Engineer: What surface of the target does the binder cover?

Analyst: An exposed strand edge and the neighboring helix of an insect protein containing the C-terminal domain of translation elongation factor IF5A. Every structure and binding outcome here comes from prediction, and none from experiment.

Engineer: The target sequence is MDVPHVKREDYQLTDISDDNYLTLMSDNGDIREDLKIPEGDLGNSIRTDFDGGKDLLCTVLKSCNEEK

The starting minibinder, with 79 residues, is MSISIFIKKPNGYRYLYISVEDGTITFTYRVTDDNTNRVRIFIAIVDFDDDDLDDDEIEELIEEHLEEFLEIVEDALNS

The two are predicted to dock like this:
Amino acid sequence: MDVPHVKREDYQLTDISDDNYLTLMSDNGDIREDLKIPEGDLGNSIRTDFDGGKDLLCTVLKSCNEEK
Amino acid sequence: MSISIFIKKPNGYRYLYISVEDGTITFTYRVTDDNTNRVRIFIAIVDFDDDDLDDDEIEELIEEHLEEFLEIVEDALNS
């Protein structure tokens, strides 16, 4: 994709906390836990997928005015 | 404010969730494929200055970024 101001980061979901936060691990082993599972049916589906042993690949896209 | 859209496809389904909270729009899109054990989750986060926008302007911002988001998702799914 040739949209230079959108950052794409790929993670694997490794855990879902009791507080409904996602534990995401990047290709290089970095961990983030700052994203919360969505409420409602979508969140329940993600939790069911994870508990059911599915591989969940999370792609995080940040449309940002900040460059880092 | 939140919006949920469920789309059933012949080989799986897609679930789009959009929330707006405290100057942030969050898009979450779950894609399943009946042929694999894999689930793709796409999350987009758009910050905006809610001091300057009313509900109609926020809806327009959502529509604009949703179009871009879905284009990126489809490209990722086809690669």
């Amino acid at each position: 994709m040739d949209v230079p101001h959108v950052k794409r980061e790929d993670y694997q979901l490794t855990d879902i906390s009791d507080d409904n936060y996602l534990t995401l691990m990047s290709d290089n082993g970095d961990i983030r836990e700052d994203l919360k599972i969505p409420e409602g049916d979508l969140g329940n589906s993600i939790r069911t997928d994870f508990d059911g042993g599915k591989d969940l690949l999370c792609t995080v896209l940040k449309s940002c005015n900040e460059e880092k | 404010m939140s919006i949920s859209i469920f789309i059933k496809k012949p080989n799986g389904y897609r679930y789009l969730y959009i929330s707006v909270e405290d100057g942030t729009i969050t898009f979450t899109y779950r894609v399943t494929d009946d042929n694999t054990n894999r689930v793709r989750i796409f999350i987009a986060i758009v910050d905006f200055d809610d001091d300057d926008l009313d509900d109609d302007e926020i809806e327009e911002l959502i529509e604009e970024h949703l179009e871009e988001f879905l284009e990126i998702v489809e490209d990722a799914l086809n690669s």

How do they meet?

Analyst: The binder's fourth strand pairs, backbone to backbone, with target Asp55 through Leu61. Its second and third strands lie against the target helix around Leu42, and its own helix reaches target Val6 and Leu61.

Engineer: Each design is compared with the best so far, the parent sequence. What about changing binder tyrosine 15 to methionine and alanine 44 to phenylalanine? Tyr15 rests on target Asp41 and Leu42, and Ala44 on Leu61.

Analyst: Predicted binding is improved, and both mutations are carried forward. Met15 keeps the same partners, while Phe44 spreads over target Val6, Leu61 and Ser63. The strand pairing also extends to Ser63. The ring plausibly covers hydrophobic surface that alanine leaves open, though neither mutation is tested alone.

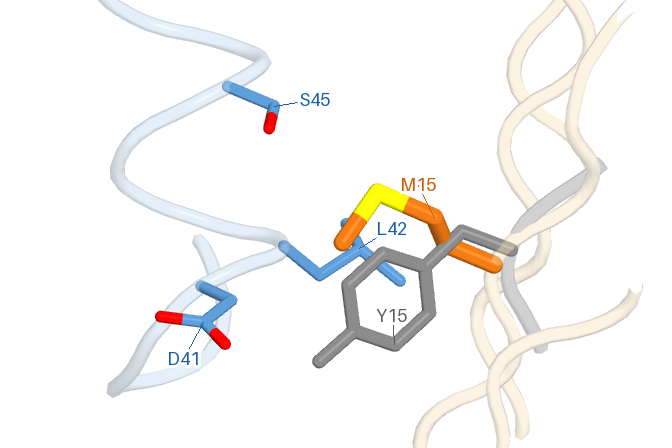
Binder tyrosine 15 to methionine beside target Asp41, Leu42 and Ser45, with the old side chain gray, the new one orange and target residues blue. Throughout, dashed lines are the polar contacts of just the one model drawn; the text goes by what most predictions agree on, which may be fewer bonds.

Engineer: And methionine 15 to phenylalanine with isoleucine 45 to leucine? Met15 touches target Asp41 and Leu42, and Ile45 touches Leu35 and Lys62.

Analyst: Predicted binding is essentially unchanged, so the parent sequence stays. Phe15 meets the same residues, and Leu45 keeps target Lys62 but loses Leu35. Both swaps preserve hydrophobic character, which may explain the tolerance.

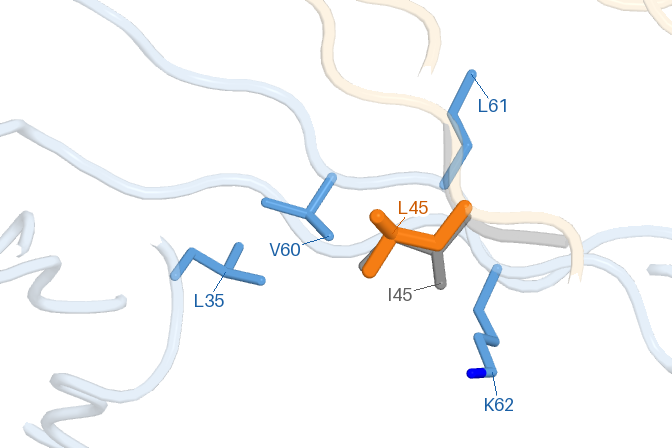
Binder isoleucine 45 to leucine, with target Leu35, Val60, Leu61 and Lys62.

Engineer: Binder Arg38 lies on target Leu57, and Ile43 on Val60. What follows from arginine 38 to valine and isoleucine 43 to phenylalanine?

Analyst: The pair is computed to be neutral and is not kept. Val38 still touches target Leu57, and Phe43 adds Leu22, Leu35 and Cys58. However, binder Val39 and Ile41 lose target Leu56, so the gains may be offset nearby.

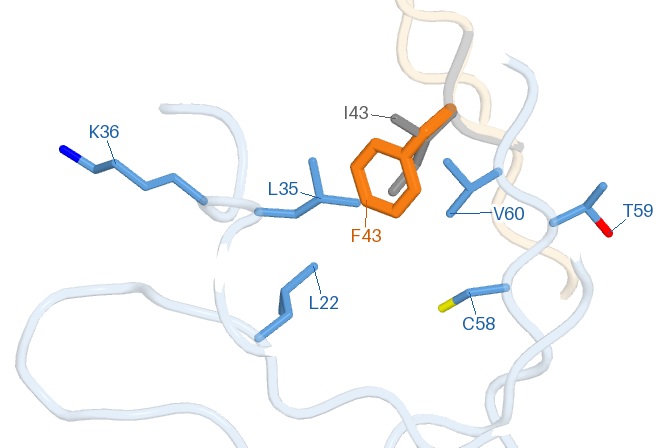
Binder isoleucine 43 to phenylalanine, with target Leu22, Leu35, Lys36, Cys58, Thr59 and Val60.

Engineer: Suppose we change arginine 38 to alanine, at that Leu57 contact, and valine 46 to tyrosine, where valine only grazes target Ser63?

Analyst: Predicted binding stays about level, and the parent sequence stands. Ala38 leaves target Leu57 and merely brushes Asp55, while Tyr46 settles against Ser63. Either the effects cancel or neither position matters much.

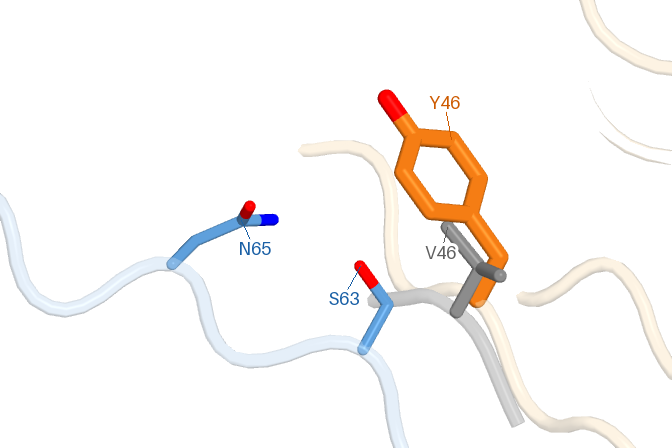
Binder valine 46 to tyrosine, with target Ser63 and Asn65.

Engineer: What of tyrosine 17 to histidine and isoleucine 43 to valine? Tyr17 covers target Pro38 and Leu42, and Ile43 meets Val60.

Analyst: No real change in binding is expected, and neither is adopted. Both smaller residues keep their partners, suggesting that a compact ring at 17 and a shorter branched chain at 43 suffice.

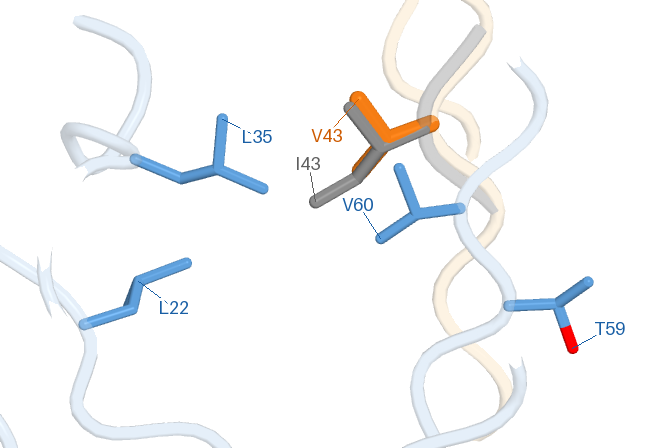
Binder isoleucine 43 to valine, with target Leu22, Leu35, Thr59 and Val60.

Engineer: Binder Arg40 touches target Leu57 and sits near target Arg8, while Ala76 has no lasting contact. How do arginine 40 to asparagine and alanine 76 to isoleucine fare?

Analyst: This design is expected to be a stronger binder and becomes the parent sequence. Asn40 hardly reaches target Leu57, but it removes a positive charge beside Arg8, and Ile76 now leans on that arginine. Relieved repulsion, added packing or both could be responsible.

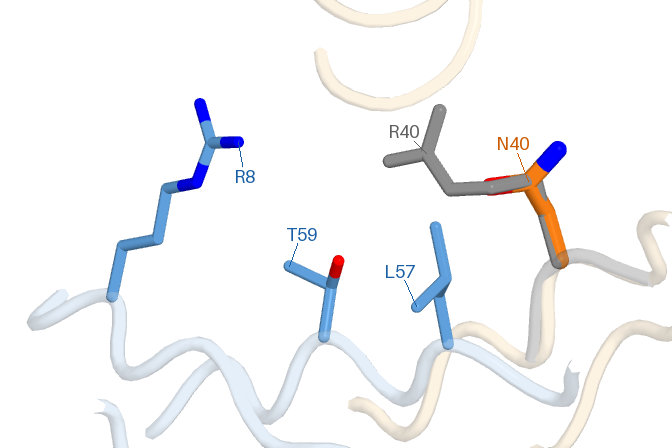
Binder arginine 40 to asparagine, with target Arg8, Leu57 and Thr59.

Engineer: Consider valine 39 to lysine and isoleucine 45 to histidine. Val39 sits against target Asp49, Lys54 and Leu56, and Ile45 against Leu35 and Lys62.

Analyst: Predicted binding is sharply reduced, so both are dropped. Lys39 has the same neighbors, but brings its charge near target Lys54 without a salt bridge to Asp49. His45 keeps its backbone bonds yet loses both packing partners, and binder Asn37 loses its hydrogen bond to target Gly53. Polar replacements probably suit one or both sites poorly.

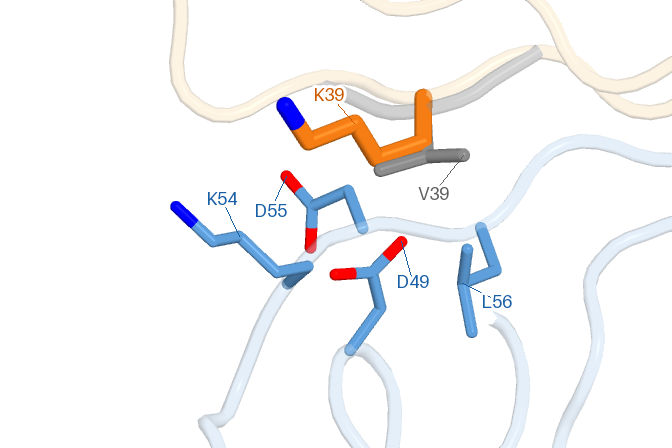
Binder valine 39 to lysine, with target Asp49, Lys54, Asp55 and Leu56.

Engineer: Binder Ile41 nestles among target Ile46, Leu56 and Cys58, and Phe44 covers Val6, Leu61 and Ser63. What about isoleucine 41 to phenylalanine with phenylalanine 44 to methionine?

Analyst: The combination is computed to be unfavorable and is set aside. Phe41 reaches further, adding target Leu13, Leu22 and Leu57, but binder Ile43 slips off Val60, and Met44 retains only Leu61. Crowding at 41 or lost coverage at 44 may outweigh the new contacts.

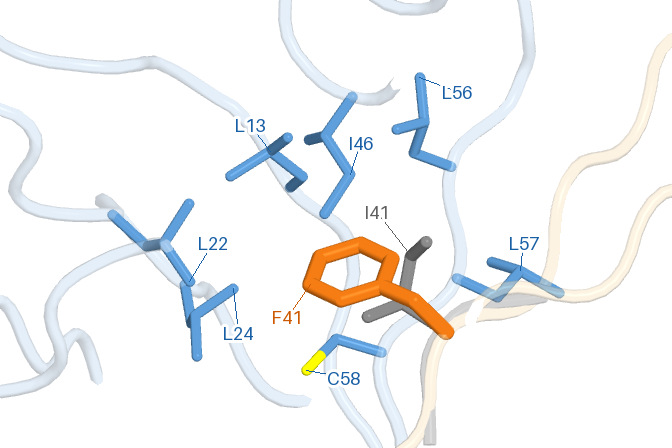
Binder isoleucine 41 to phenylalanine, with target Leu13, Leu22, Leu24, Ile46, Leu56, Leu57 and Cys58.

Engineer: And tyrosine 17 to tryptophan with phenylalanine 69 to tryptophan? Tyr17 lies over target Pro38 and Leu42, and Phe69 on Leu61.

Analyst: That is expected to be a much weaker binder, leaving the parent sequence in place. Trp17 keeps its partners, but Trp69 and binder Ile72 both lose target Leu61. The larger ring may disturb the seating of the binder's helix, though Trp17 could contribute too.

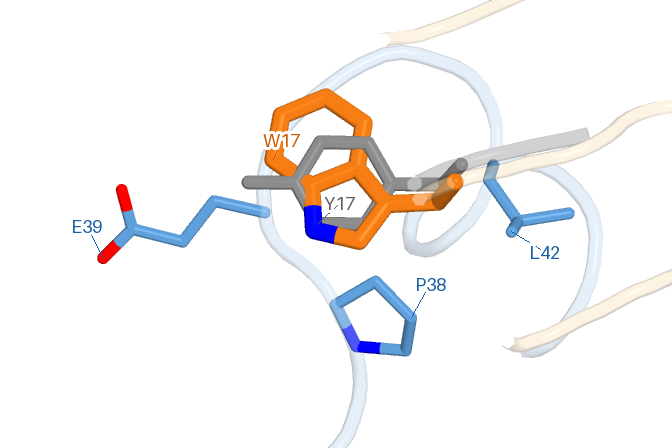
Binder tyrosine 17 to tryptophan, with target Pro38, Glu39 and Leu42.

Engineer: Binder Asn40 skims target Leu57, and Ile45 contacts Leu35 and Lys62. What happens with asparagine 40 to leucine and isoleucine 45 to threonine?

Analyst: Predicted binding is reduced, and neither is retained. Leu40 gains packing on target Leu57, but Thr45 holds only its backbone bonds. As with histidine, this hints that position 45 needs a hydrophobic side chain.

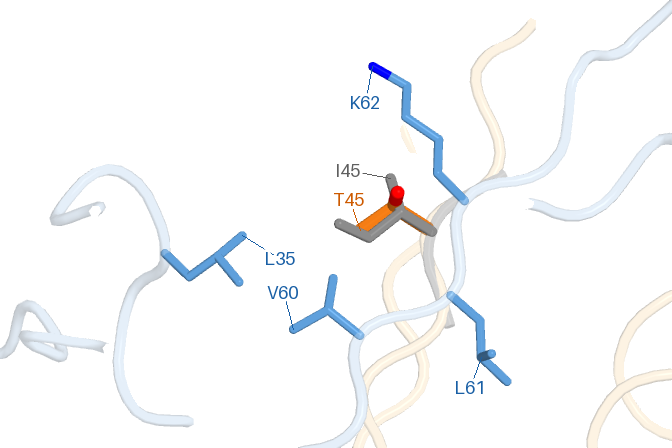
Binder isoleucine 45 to threonine, with target Leu35, Val60, Leu61 and Lys62.

Engineer: How about isoleucine 41 to leucine and phenylalanine 42 to glutamine? Ile41 touches target Ile46, Leu56 and Cys58, and Phe42 lies on Thr59.

Analyst: A weaker binder is expected, so the parent sequence holds. Leu41 keeps the same partners, whereas Gln42 scarcely meets target Thr59. Losing the ring may be costly, and leucine also favors strands less than isoleucine does.

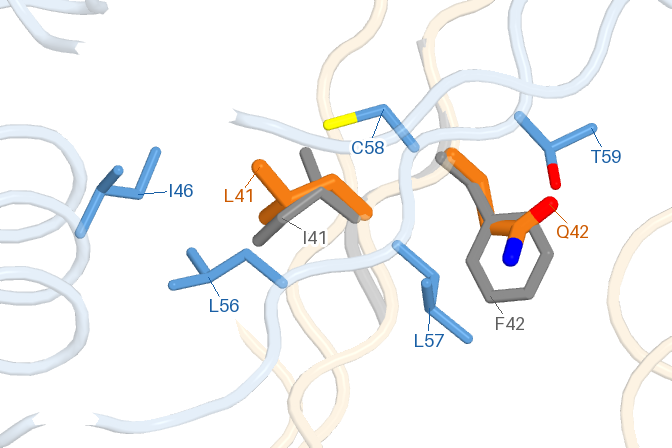
Binder isoleucine 41 to leucine and phenylalanine 42 to glutamine, with target Ile46, Leu56, Leu57, Cys58 and Thr59.

Engineer: Binder Thr28 touches target Pro38 and Leu42, and Val39 touches Asp49, Lys54 and Leu56. What do threonine 28 to valine and valine 39 to alanine do?

Analyst: They are computed to be unfavorable together and are discarded. Val28 preserves its contacts, while Ala39 keeps target Leu56 and its backbone bonds but loses Asp49 and Lys54. Alanine may fill the space and support the strand less well.

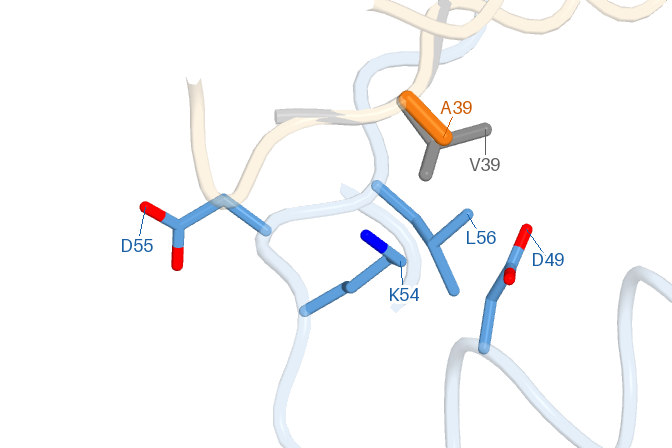
Binder valine 39 to alanine, with target Asp49, Lys54, Asp55 and Leu56.

Engineer: Take arginine 30 to tyrosine with isoleucine 45 to leucine. Arg30 lies along target Leu42 and Ser45 and forms a salt bridge with Asp49, while Ile45 meets Leu35 and Lys62.

Analyst: Predicted binding is improved, making this the parent sequence. Tyr30 keeps that packing, adds target Ile46, and hydrogen bonds to Asp49 and the Ser45 backbone. Binder Tyr13 also bonds to Ser45, and Leu45 retains both partners, although binder Val39 loses Asp49 and Lys54. Since Leu45 appeared earlier in a neutral design, tyrosine's fit along the helix is a plausible cause, but it is not isolated.

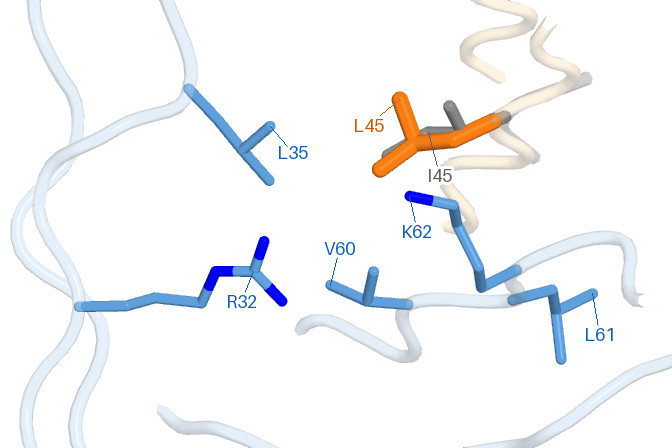
Binder isoleucine 45 to leucine, with target Arg32, Leu35, Val60, Leu61 and Lys62.

Engineer: What about methionine 15 to asparagine and tyrosine 30 to methionine? Met15 touches target Asp41 and Leu42, and Tyr30 has those helix contacts.

Analyst: Predicted binding is about the same, so the parent sequence remains. Asn15 keeps only target Leu42. Met30 lies on Leu42, Ser45, Ile46 and Asp49 without hydrogen bonds, suggesting that covering this patch matters more than bonding to it.

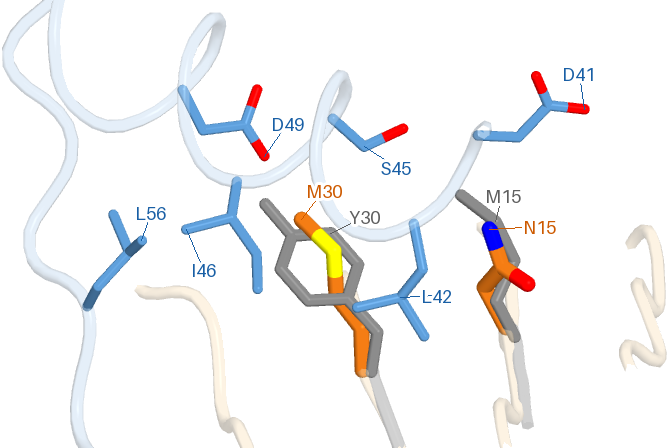
Binder tyrosine 30 to methionine and methionine 15 to asparagine, with target Asp41, Leu42, Ser45, Ile46, Asp49 and Leu56.

Engineer: And methionine 15 to tyrosine with phenylalanine 44 to alanine, restoring the starting residues? Met15 meets target Asp41 and Leu42, and Phe44 spans Val6, Leu61 and Ser63.

Analyst: The reversal is computed to be unfavorable and is not kept. Tyr15 has the same partners, but Ala44 only brushes target Leu61, and binder Tyr13 and Tyr30 lose their hydrogen bonds to Ser45. Position 15 has seemed tolerant, so the missing ring at 44 is the likelier cause.

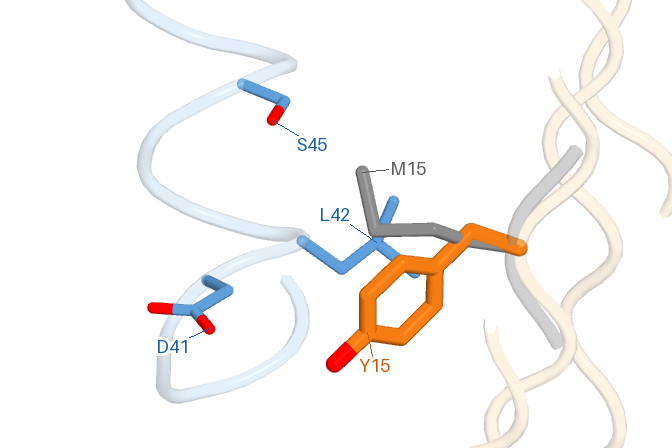
Binder methionine 15 to tyrosine, with target Asp41, Leu42 and Ser45.

Engineer: Binder Ile41 contacts target Ile46, Leu56 and Cys58, and Leu45 contacts Leu35 and Lys62. How do isoleucine 41 to threonine and leucine 45 to isoleucine compare?

Analyst: Predicted binding is reduced, and the parent sequence stays. Thr41 packs only against target Cys58, while binder Ile45 and Ile43 lose Leu35. Isoleucine served at 45 before, so suspicion falls mainly on a small polar residue in the hydrophobic pocket at 41.

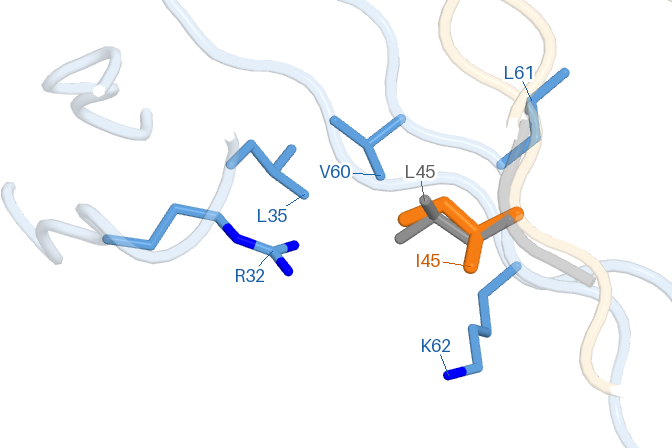
Binder leucine 45 to isoleucine, with target Arg32, Leu35, Val60, Leu61 and Lys62.

Engineer: What of isoleucine 41 to glutamine, in that same pocket, and isoleucine 43 to tyrosine, where isoleucine touches target Leu35 and Val60?

Analyst: This design is expected to be a far weaker binder and is dropped. Tyr43 adds target Leu22, but Gln41 and binder Val39 lose Leu56, and Leu45 loses Lys62. Burying an amide and a hydroxyl among hydrophobic residues is probably costly.

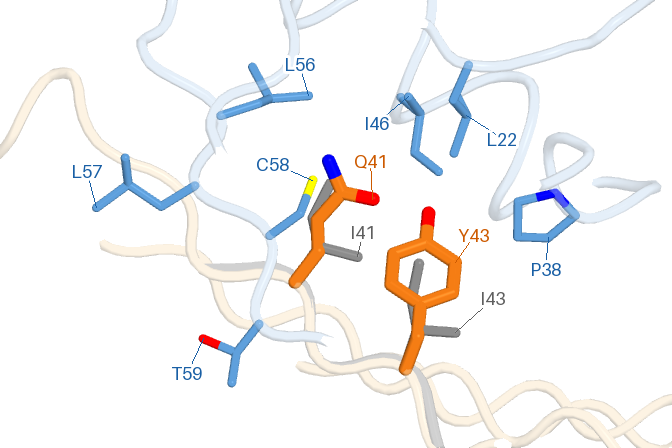
Binder isoleucine 43 to tyrosine and isoleucine 41 to glutamine, with target Leu22, Pro38, Ile46, Leu56, Leu57, Cys58 and Thr59.

Engineer: Which design is best overall?

Analyst: The one carrying Met15, Tyr30, Asn40, Phe44, Leu45 and Ile76. It is expected to be a much stronger binder than the start, with a confidently modelled interface. Its sequence is MSISIFIKKPNGYRMLYISVEDGTITFTYYVTDDNTNRVNIFIFLVDFDDDDLDDDEIEELIEEHLEEFLEIVEDILNS

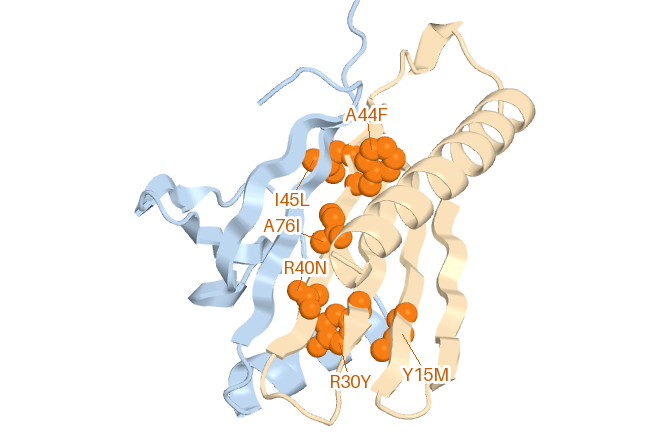
The whole final complex, with the target pale blue, the binder pale orange and side chains that differ from the start as orange spheres.

Engineer: So what does this target want from a binder?

Analyst: The predictions favor a strand paired along target Asp55 through Ser63 and lined with hydrophobic side chains. On the binder, that means valine at 39, isoleucine at 41, a nonpolar residue at 43, leucine or isoleucine at 45, and phenylalanine at 42 and 44. They also favor tyrosine or methionine at 30 against the target helix, Phe69 on target Leu61, and a neutral residue at 40 with isoleucine at 76 near target Arg8. Binder positions 15, 38 and 46 appear more forgiving.

Because the mutations come in pairs, individual preferences remain inferences. The predictions argue against polar residues at 41 and 45, lysine or alanine at 39, shrinking the ring at 44, and placing tryptophan at both 17 and 69.